Biochemist: The target is a J domain-containing protein, with this sequence: MNNYFELLGIEKKYDIDLSDLDRQYFAMQLKYHPDRTNSNTEKQKNLAISIELNKAYSTLKDDLARAEYLLLLNNIVLDDLKVRQGISKEQLNVVWSELEFVETTEDLTKLEHMLNNKILEKQQLTKSLTTAFQNQNMQDAVDSTIRFKYLKNLINNIQLKIKSCK

The starting minibinder is: MNLRKIRKDVRKVLRFPRGILRNGDDIDEDEFEEYEELAYKLYEEALEELSEEDDDDEDGDGLGNLRFLLILFFAFFDYFKEEKKQ

Modelled complex:
Amino acid sequence: MNNYFELLGIEKKYDIDLSDLDRQYFAMQLKYHPDRTNSNTEKQKNLAISIELNKAYSTLKDDLARAEYLLLLNNIVLDDLKVRQGISKEQLNVVWSELEFVETTEDLTKLEHMLNNKILEKQQLTKSLTTAFQNQNMQDAVDSTIRFKYLKNLINNIQLKIKSCK
Amino acid sequence: MNLRKIRKDVRKVLRFPRGILRNGDDIDEDEFEEYEELAYKLYEEALEELSEEDDDDEDGDGLGNLRFLLILFFAFFDYFKEEKKQ
């Protein structure tokens, strides 16, 4: 069975061109649109392909899902237990402190400053993910993906807090 | 299932580690067990709702976000149990 990168004709790597991904997805969906055939059998085949294309696109479009899919292609399933066991005590203490700060702080300037810093940290983590997958360093890829999961969660919490303060 | 109640209960569970980490509070073993049971119950409820399709909300208060916060809580409990054996 072809993987999602092969299905969409995209190079298998973390740092993909999202505009190219969009173009490939829409071109493939036009090709397999059910209205292009009168046969019921062919319509069902095209619908099945279109569903698989949508799964591939949704997965590769999302930066976290893409990392998890690349891990899966390397026979690593990043399930809840693996995430739970992969969070270090040092990371957990930091994360707990950050979640408490977001919950208790009502100063918008501090929250926006924290948000900007975390967005920059996420950008640096994206580079770490790219390097880890390029070098086939799967332990670094797992560690970086776990950090990516909690960083996205923290950014989301900050954004919700800012919204509630306005 | 009441998503509003689940969010409230998760926030209550997440406050528990703050007391320990921030103040060095000793934990009552019965209280610890009570929070652990609640966290497992909330985690199972979140998994059931996610299997119904779906949806991590765009606003980030969805069940996927709560699920991840509960994973962090379980990781804390693992370390707390390990330290208690010493």

Structural biologist: Every structure and outcome here is a model's prediction, plausible but unverified by measurement.

Biochemist: The first step edits the binder's third helix: R to S at position 67, L to F at position 72 and A to M at position 75. What happens?

Structural biologist: The design is far less likely to bind, by the model, and has no reliable pose. In the starting design, which remains the baseline, R67 forms a salt bridge with target D80, L72 touches target L92 and W96, and A75 touches target R84 and L92. Lost charge pairing or crowding could each be responsible.

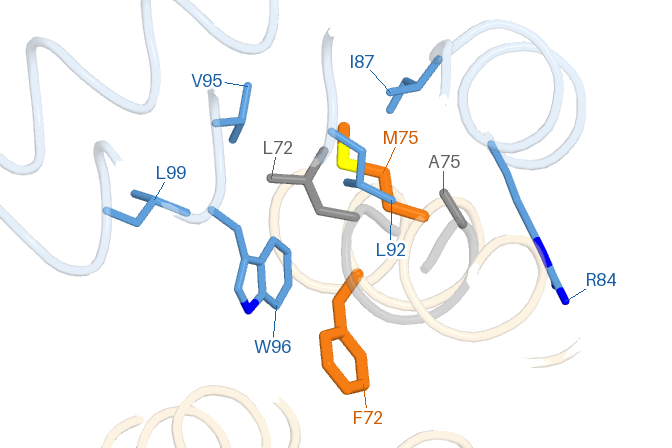
L to F at position 72 and A to M at position 75, overlaid on the earlier pose near target R84, L92 and W96, with old side chains gray, new ones orange and target residues blue. Only one of the repeated predictions is pictured each time, with dashes for its possible hydrogen bonds; the description keeps to bonds found in a majority of the models.

Biochemist: What about L to F at position 47, D to N at position 59 and D to S at position 61?

Structural biologist: The predicted effect is neutral, so the baseline stays. Position 47, in the second helix, loses its faint contact with target D80. In the loop, N59 and S61 only graze target N156 and L160, suggesting that these positions contribute little.

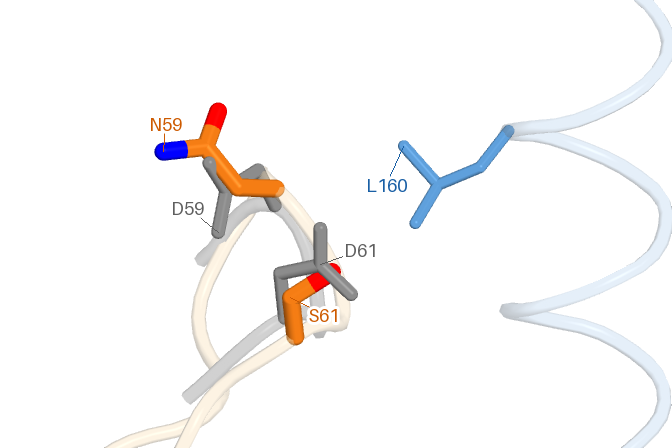
D to S at position 61 and D to N at position 59, near target L160.

Biochemist: And D to L at position 59 alone?

Structural biologist: The design is about as likely to bind, by the model, and isn't kept. Neither side chain holds a contact with the target, so leucine's hydrophobicity apparently goes unused.

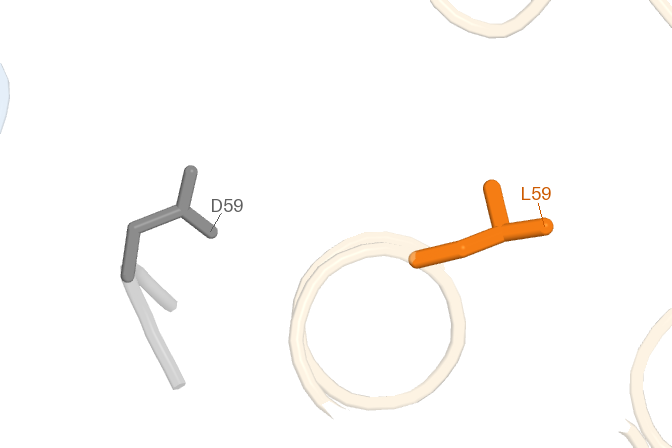
D to L at position 59, with the old binder overlaid on the new pose and no target residue close enough to draw.

Biochemist: Next door in the loop, G to F at position 60?

Structural biologist: Essentially no change is computed, and the baseline stands. Glycine brushes target N156 and L160, while the much larger ring finds no stable partner.

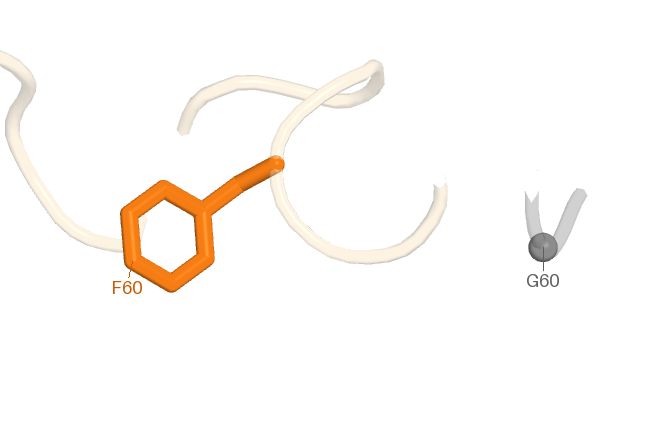
G to F at position 60, with the old binder overlaid on the new pose and no target residue within drawing range.

Biochemist: How about D to E at position 59?

Structural biologist: That is computed to be neutral too, and is set aside. The longer acid still makes no lasting target contact. Elsewhere, binder R15 gains packing on target E103, and binder F68 loses it on target N153.

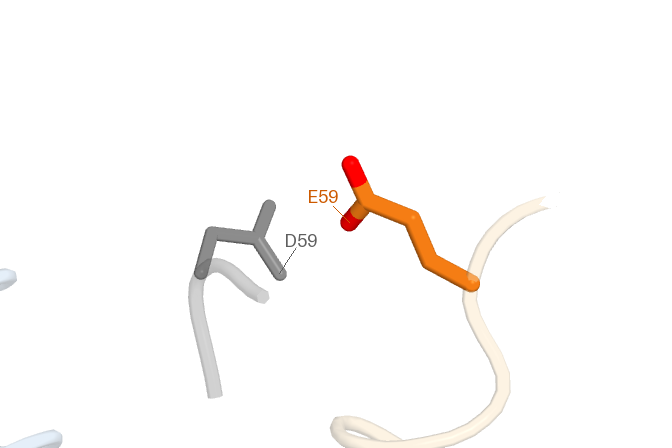
D to E at position 59, with the old binder overlaid on the new pose and no target residue near enough to show.

Biochemist: Now Y to E at position 43, F to M at position 68 and L to R at position 72?

Structural biologist: By the model, binding is about equally likely, so nothing is carried forward. In the second helix, position 43 gives up its hydrogen bond and packing with target D80. M68 keeps phenylalanine's partners, target K149, Y150 and N153. R72 leaves target L92 but lies against W96, L99 and Y150 and hydrogen-bonds to N153. Gains and losses may cancel.

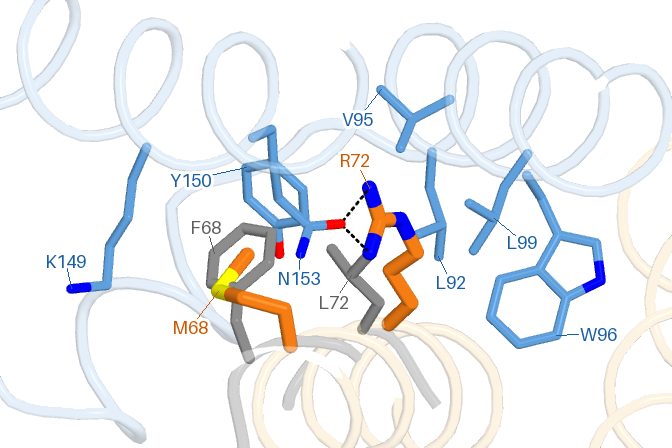
L to R at position 72 and F to M at position 68, near target W96, L99, K149, Y150 and N153.

Biochemist: What follows from R to A at position 22, D to G at position 78 and E to N at position 83?

Structural biologist: The combination is computed to be strongly unfavorable and is dropped, with no dependable pose. It removes the salt bridges from first-helix R22 to target E100, and from third-helix D78 and E83 to target R84 and K89. Charge pairing probably matters, though no single edit can be blamed.

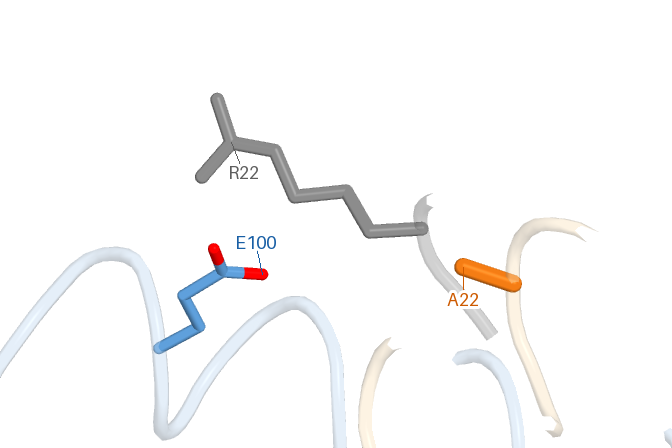
R to A at position 22, overlaid on the earlier pose beside target E100.

Biochemist: And D to S at position 59, R to L at position 67 and I to E at position 71?

Structural biologist: This design is much less likely to bind, by the model, which cannot place it with confidence, so the baseline holds. R67 pairs with target D80, and I71 rests on target D80, V83 and R84. Removing the positive charge while adding an acid near D80 plausibly causes repulsion. Position 59 has seemed indifferent so far.

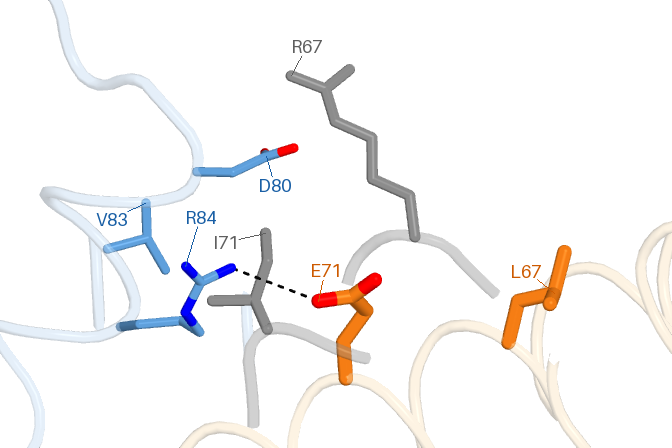
I to E at position 71 and R to L at position 67, near target D80, V83 and R84.

Biochemist: What about just D to E at position 78?

Structural biologist: It is computed to be strongly unfavorable and is discarded. Aspartate forms a salt bridge with target R84, whereas glutamate yields no trustworthy pose. The charge is the same, so side-chain length may be critical, although there are no new contacts to confirm that.

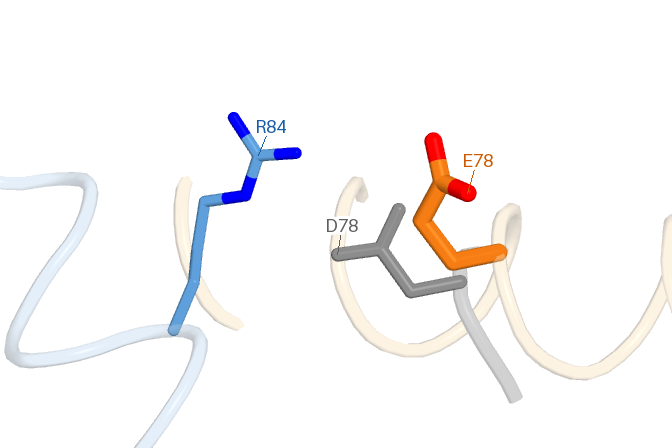
D to E at position 78, beside target R84.

Biochemist: And D to T at position 78?

Structural biologist: The model makes this less likely to bind, so aspartate stays. Threonine hydrogen-bonds to target R84 in place of the salt bridge, and binder A75 loses its packing on that arginine. Taken with glutamate, this suggests that the site wants both a short side chain and a negative charge.

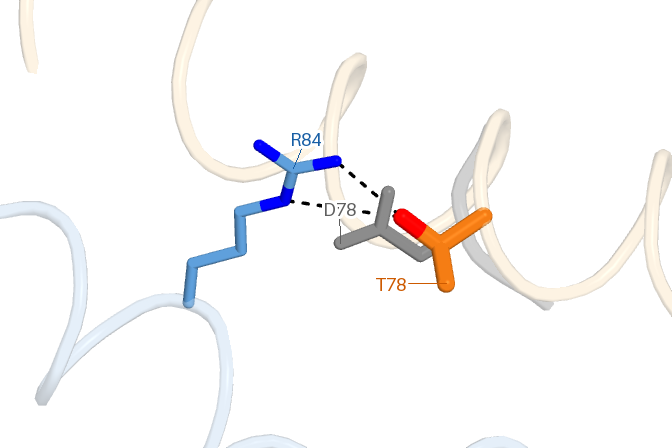
D to T at position 78, beside target R84.

Biochemist: What comes of R to F at position 18, F to Q at position 68 and L to S at position 69?

Structural biologist: Together they are computed to be favorable and become the baseline. In the first helix, R18 touched target E100 and formed a salt bridge with E103; F18 spreads over target W96, L99, E100 and E103. Q68 keeps target K149 and N153 but loses Y150. S69 trades packing on target L99 and N153 for a hydrogen bond to N153, and binder N65 gains one to target N156. A ring on the hydrophobic patch and polar groups by the asparagines make chemical sense, but the credit can't be divided.

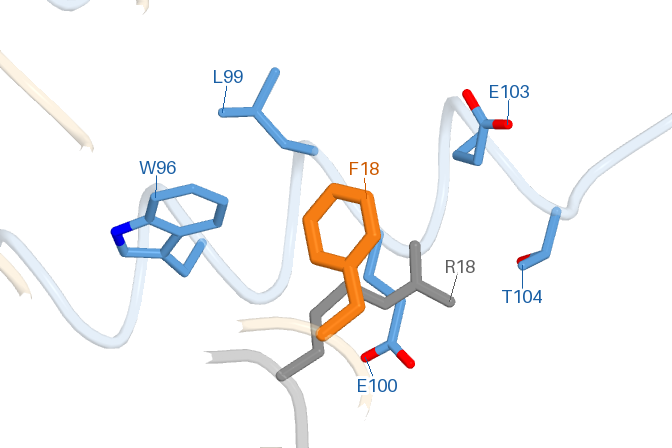
R to F at position 18, near target W96, L99, E100 and E103.

Biochemist: From there, L to G at position 72?

Structural biologist: The design is more likely to bind, by the model, and the edit is kept. Leucine was packed against target L92, V95, W96 and Y150. Glycine gives that up, but its backbone hydrogen-bonds to W96, and binder Y79 gains a hydrogen bond to the backbone of target K89. Glycine usually destabilizes helices, so perhaps removing bulk compensates by letting this one settle against the target.

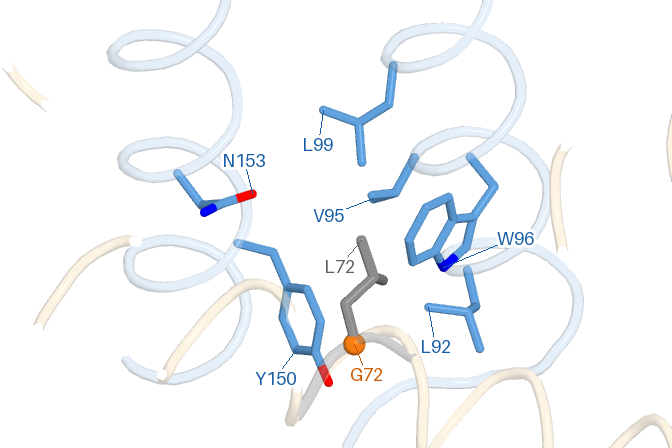
L to G at position 72, near target L92, V95, W96 and Y150.

Biochemist: One turn along that helix, F to L at position 76?

Structural biologist: This is computed to be favorable, and it joins the baseline. Both side chains touch target W96, and now binder F73 does too. The hydrogen bonds just gained by G72 and Y79 disappear, so they seem dispensable. The smaller leucine may allow a better fit around the tryptophan.

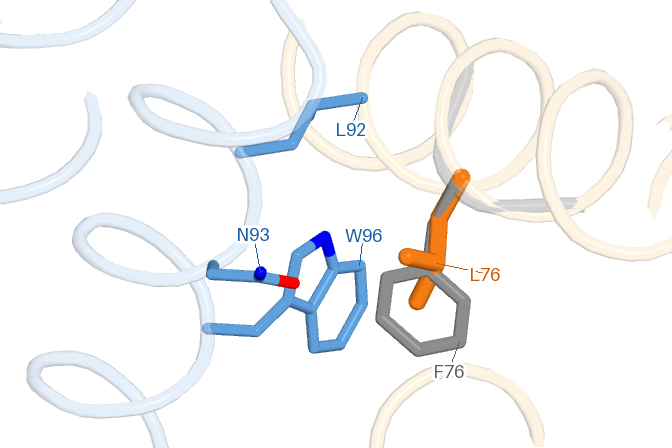
F to L at position 76, near target L92, N93 and W96.

Biochemist: What does F to I at position 18 do?

Structural biologist: It leaves the design less likely to bind, by the model, so F18 stays. Isoleucine retains target W96 and E100 but misses L99 and E103, and binder R11 loses its salt bridge to E103. The broad ring probably covers this surface better than a branched side chain.

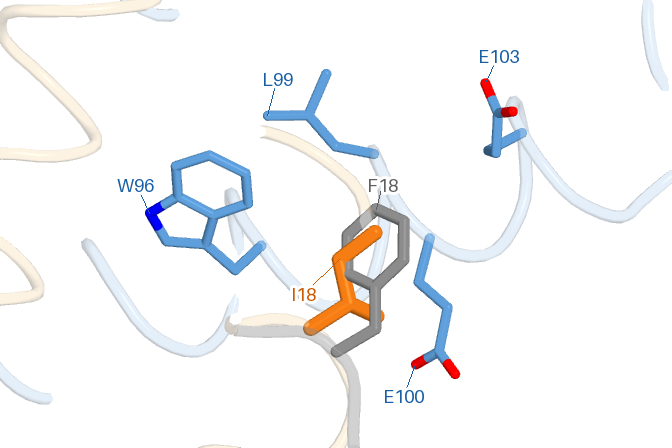
F to I at position 18, near target W96, L99, E100 and E103.

Biochemist: And S to K at position 51, I to V at position 71 and L to Y at position 76?

Structural biologist: The set is computed to be unfavorable and isn't adopted. Position 51, in the second helix, has no stable target contact either way, and V71 keeps isoleucine's partners, target D80, V83 and R84. Y76 adds target L92 to its W96 contact, while binder F73 loses W96. This step alone can't assign the cause.

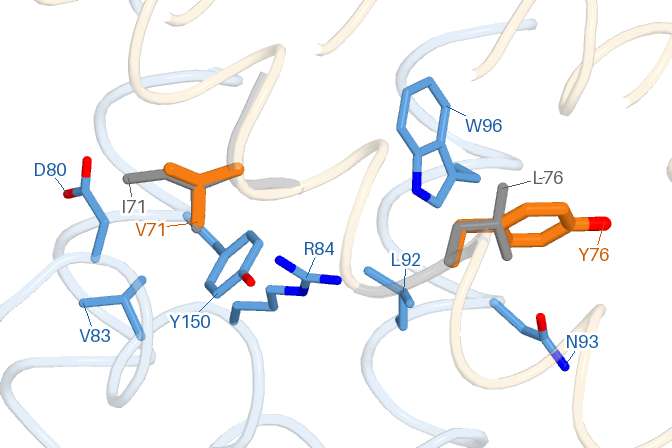
I to V at position 71 and L to Y at position 76, near target D80, V83, R84, L92 and W96.

Biochemist: What about L to Y at position 76 by itself?

Structural biologist: Binding is again less likely, by the model, so leucine remains. Tyrosine touches target L92 and W96, and the hydrogen bonds from binder G72 and Y79 return, so the contacts don't explain the decline. Since leucine also outdoes phenylalanine, an aromatic ring may be too bulky here.

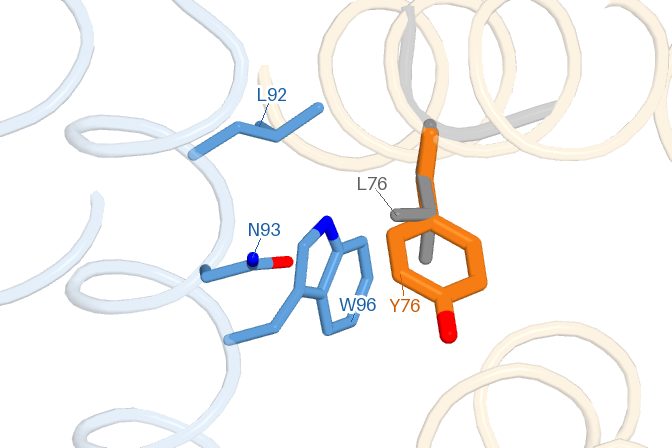
L to Y at position 76, near target L92, N93 and W96.

Biochemist: How do R to K at position 15, F to Y at position 18 and S to H at position 69 fare?

Structural biologist: They are computed to be strongly unfavorable, leaving the baseline in place. In the first helix, K15 keeps the salt bridge to target E103 but loses arginine's packing there. Y18 leaves target L99 and E103, touching W96, S97 and E100 and hydrogen-bonding to E100. H69 still hydrogen-bonds to target N153 but also presses on W96 and L99. Binder P17 loses W96, and binder N65 loses part of its hold on N153. The larger side chains may shift the interface, though none is tested alone.

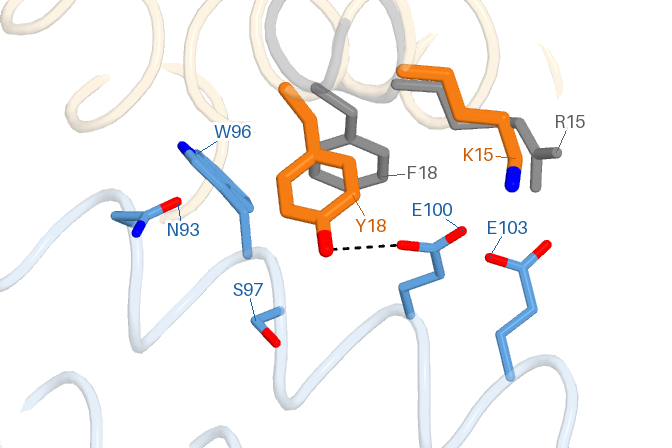
F to Y at position 18 and R to K at position 15, with the old binder overlaid on the new pose near target W96, S97, E100 and E103.

Biochemist: And R to I at position 11?

Structural biologist: By the model, that is less likely to bind, so arginine is retained. R11, in the first helix, forms a salt bridge with target E103, which isoleucine hardly reaches. Losing the charge pair is the likely cost.

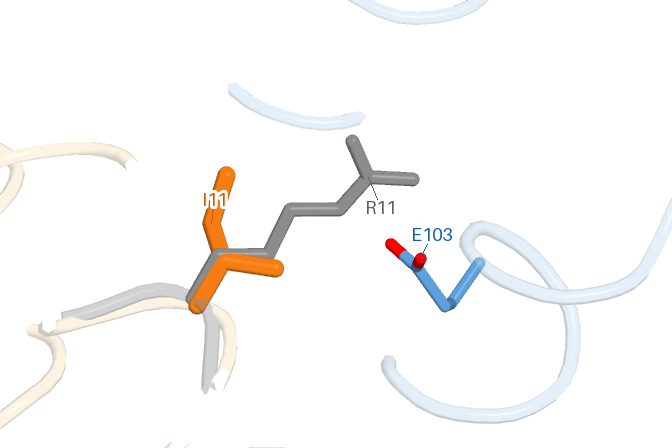
R to I at position 11, beside target E103.

Biochemist: Which design comes out best overall?

Structural biologist: The baseline carrying F18, Q68, S69, G72 and L76. It has a confidently predicted interface and is far more likely to bind than the start, by the model. Its sequence is: MNLRKIRKDVRKVLRFPFGILRNGDDIDEDEFEEYEELAYKLYEEALEELSEEDDDDEDGDGLGNLRQSLIGFFALFDYFKEEKKQ

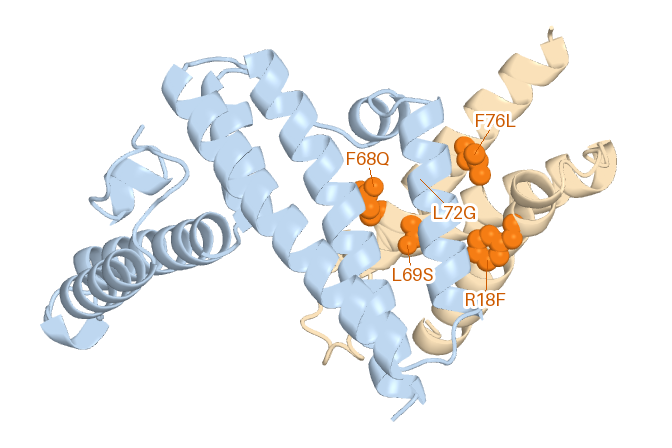
The whole final complex, with the target pale blue, the binder pale orange and side chains that differ from the start as orange spheres.

Biochemist: So what does this target want from a binder?

Structural biologist: The predictions favor hydrophobic cover around target W96, supplied by binder L14, P17, F18, L21, F73 and L76. They prefer phenylalanine to isoleucine at position 18, leucine to aromatics at 76, and glycine to leucine at 72.

Around that patch they favor complementary charges: binder R11 and R15 with target E103, R22 with target E100, R67 with target D80, D78 with target R84, and E83 with target K89. Only positions 11 and 78 are tested singly. Polar binder residues N65, Q68 and S69 meet target N153, while binder I71, F74, A75 and Y79 pack along the stretch from target D80 to L92.

The predictions argue against lengthening or neutralizing binder D78, stripping salt bridges, or putting a ring at position 76. Edits at binder loop positions 59 to 61 bring no predicted gain, and extra contacts alone don't make a design more likely to bind.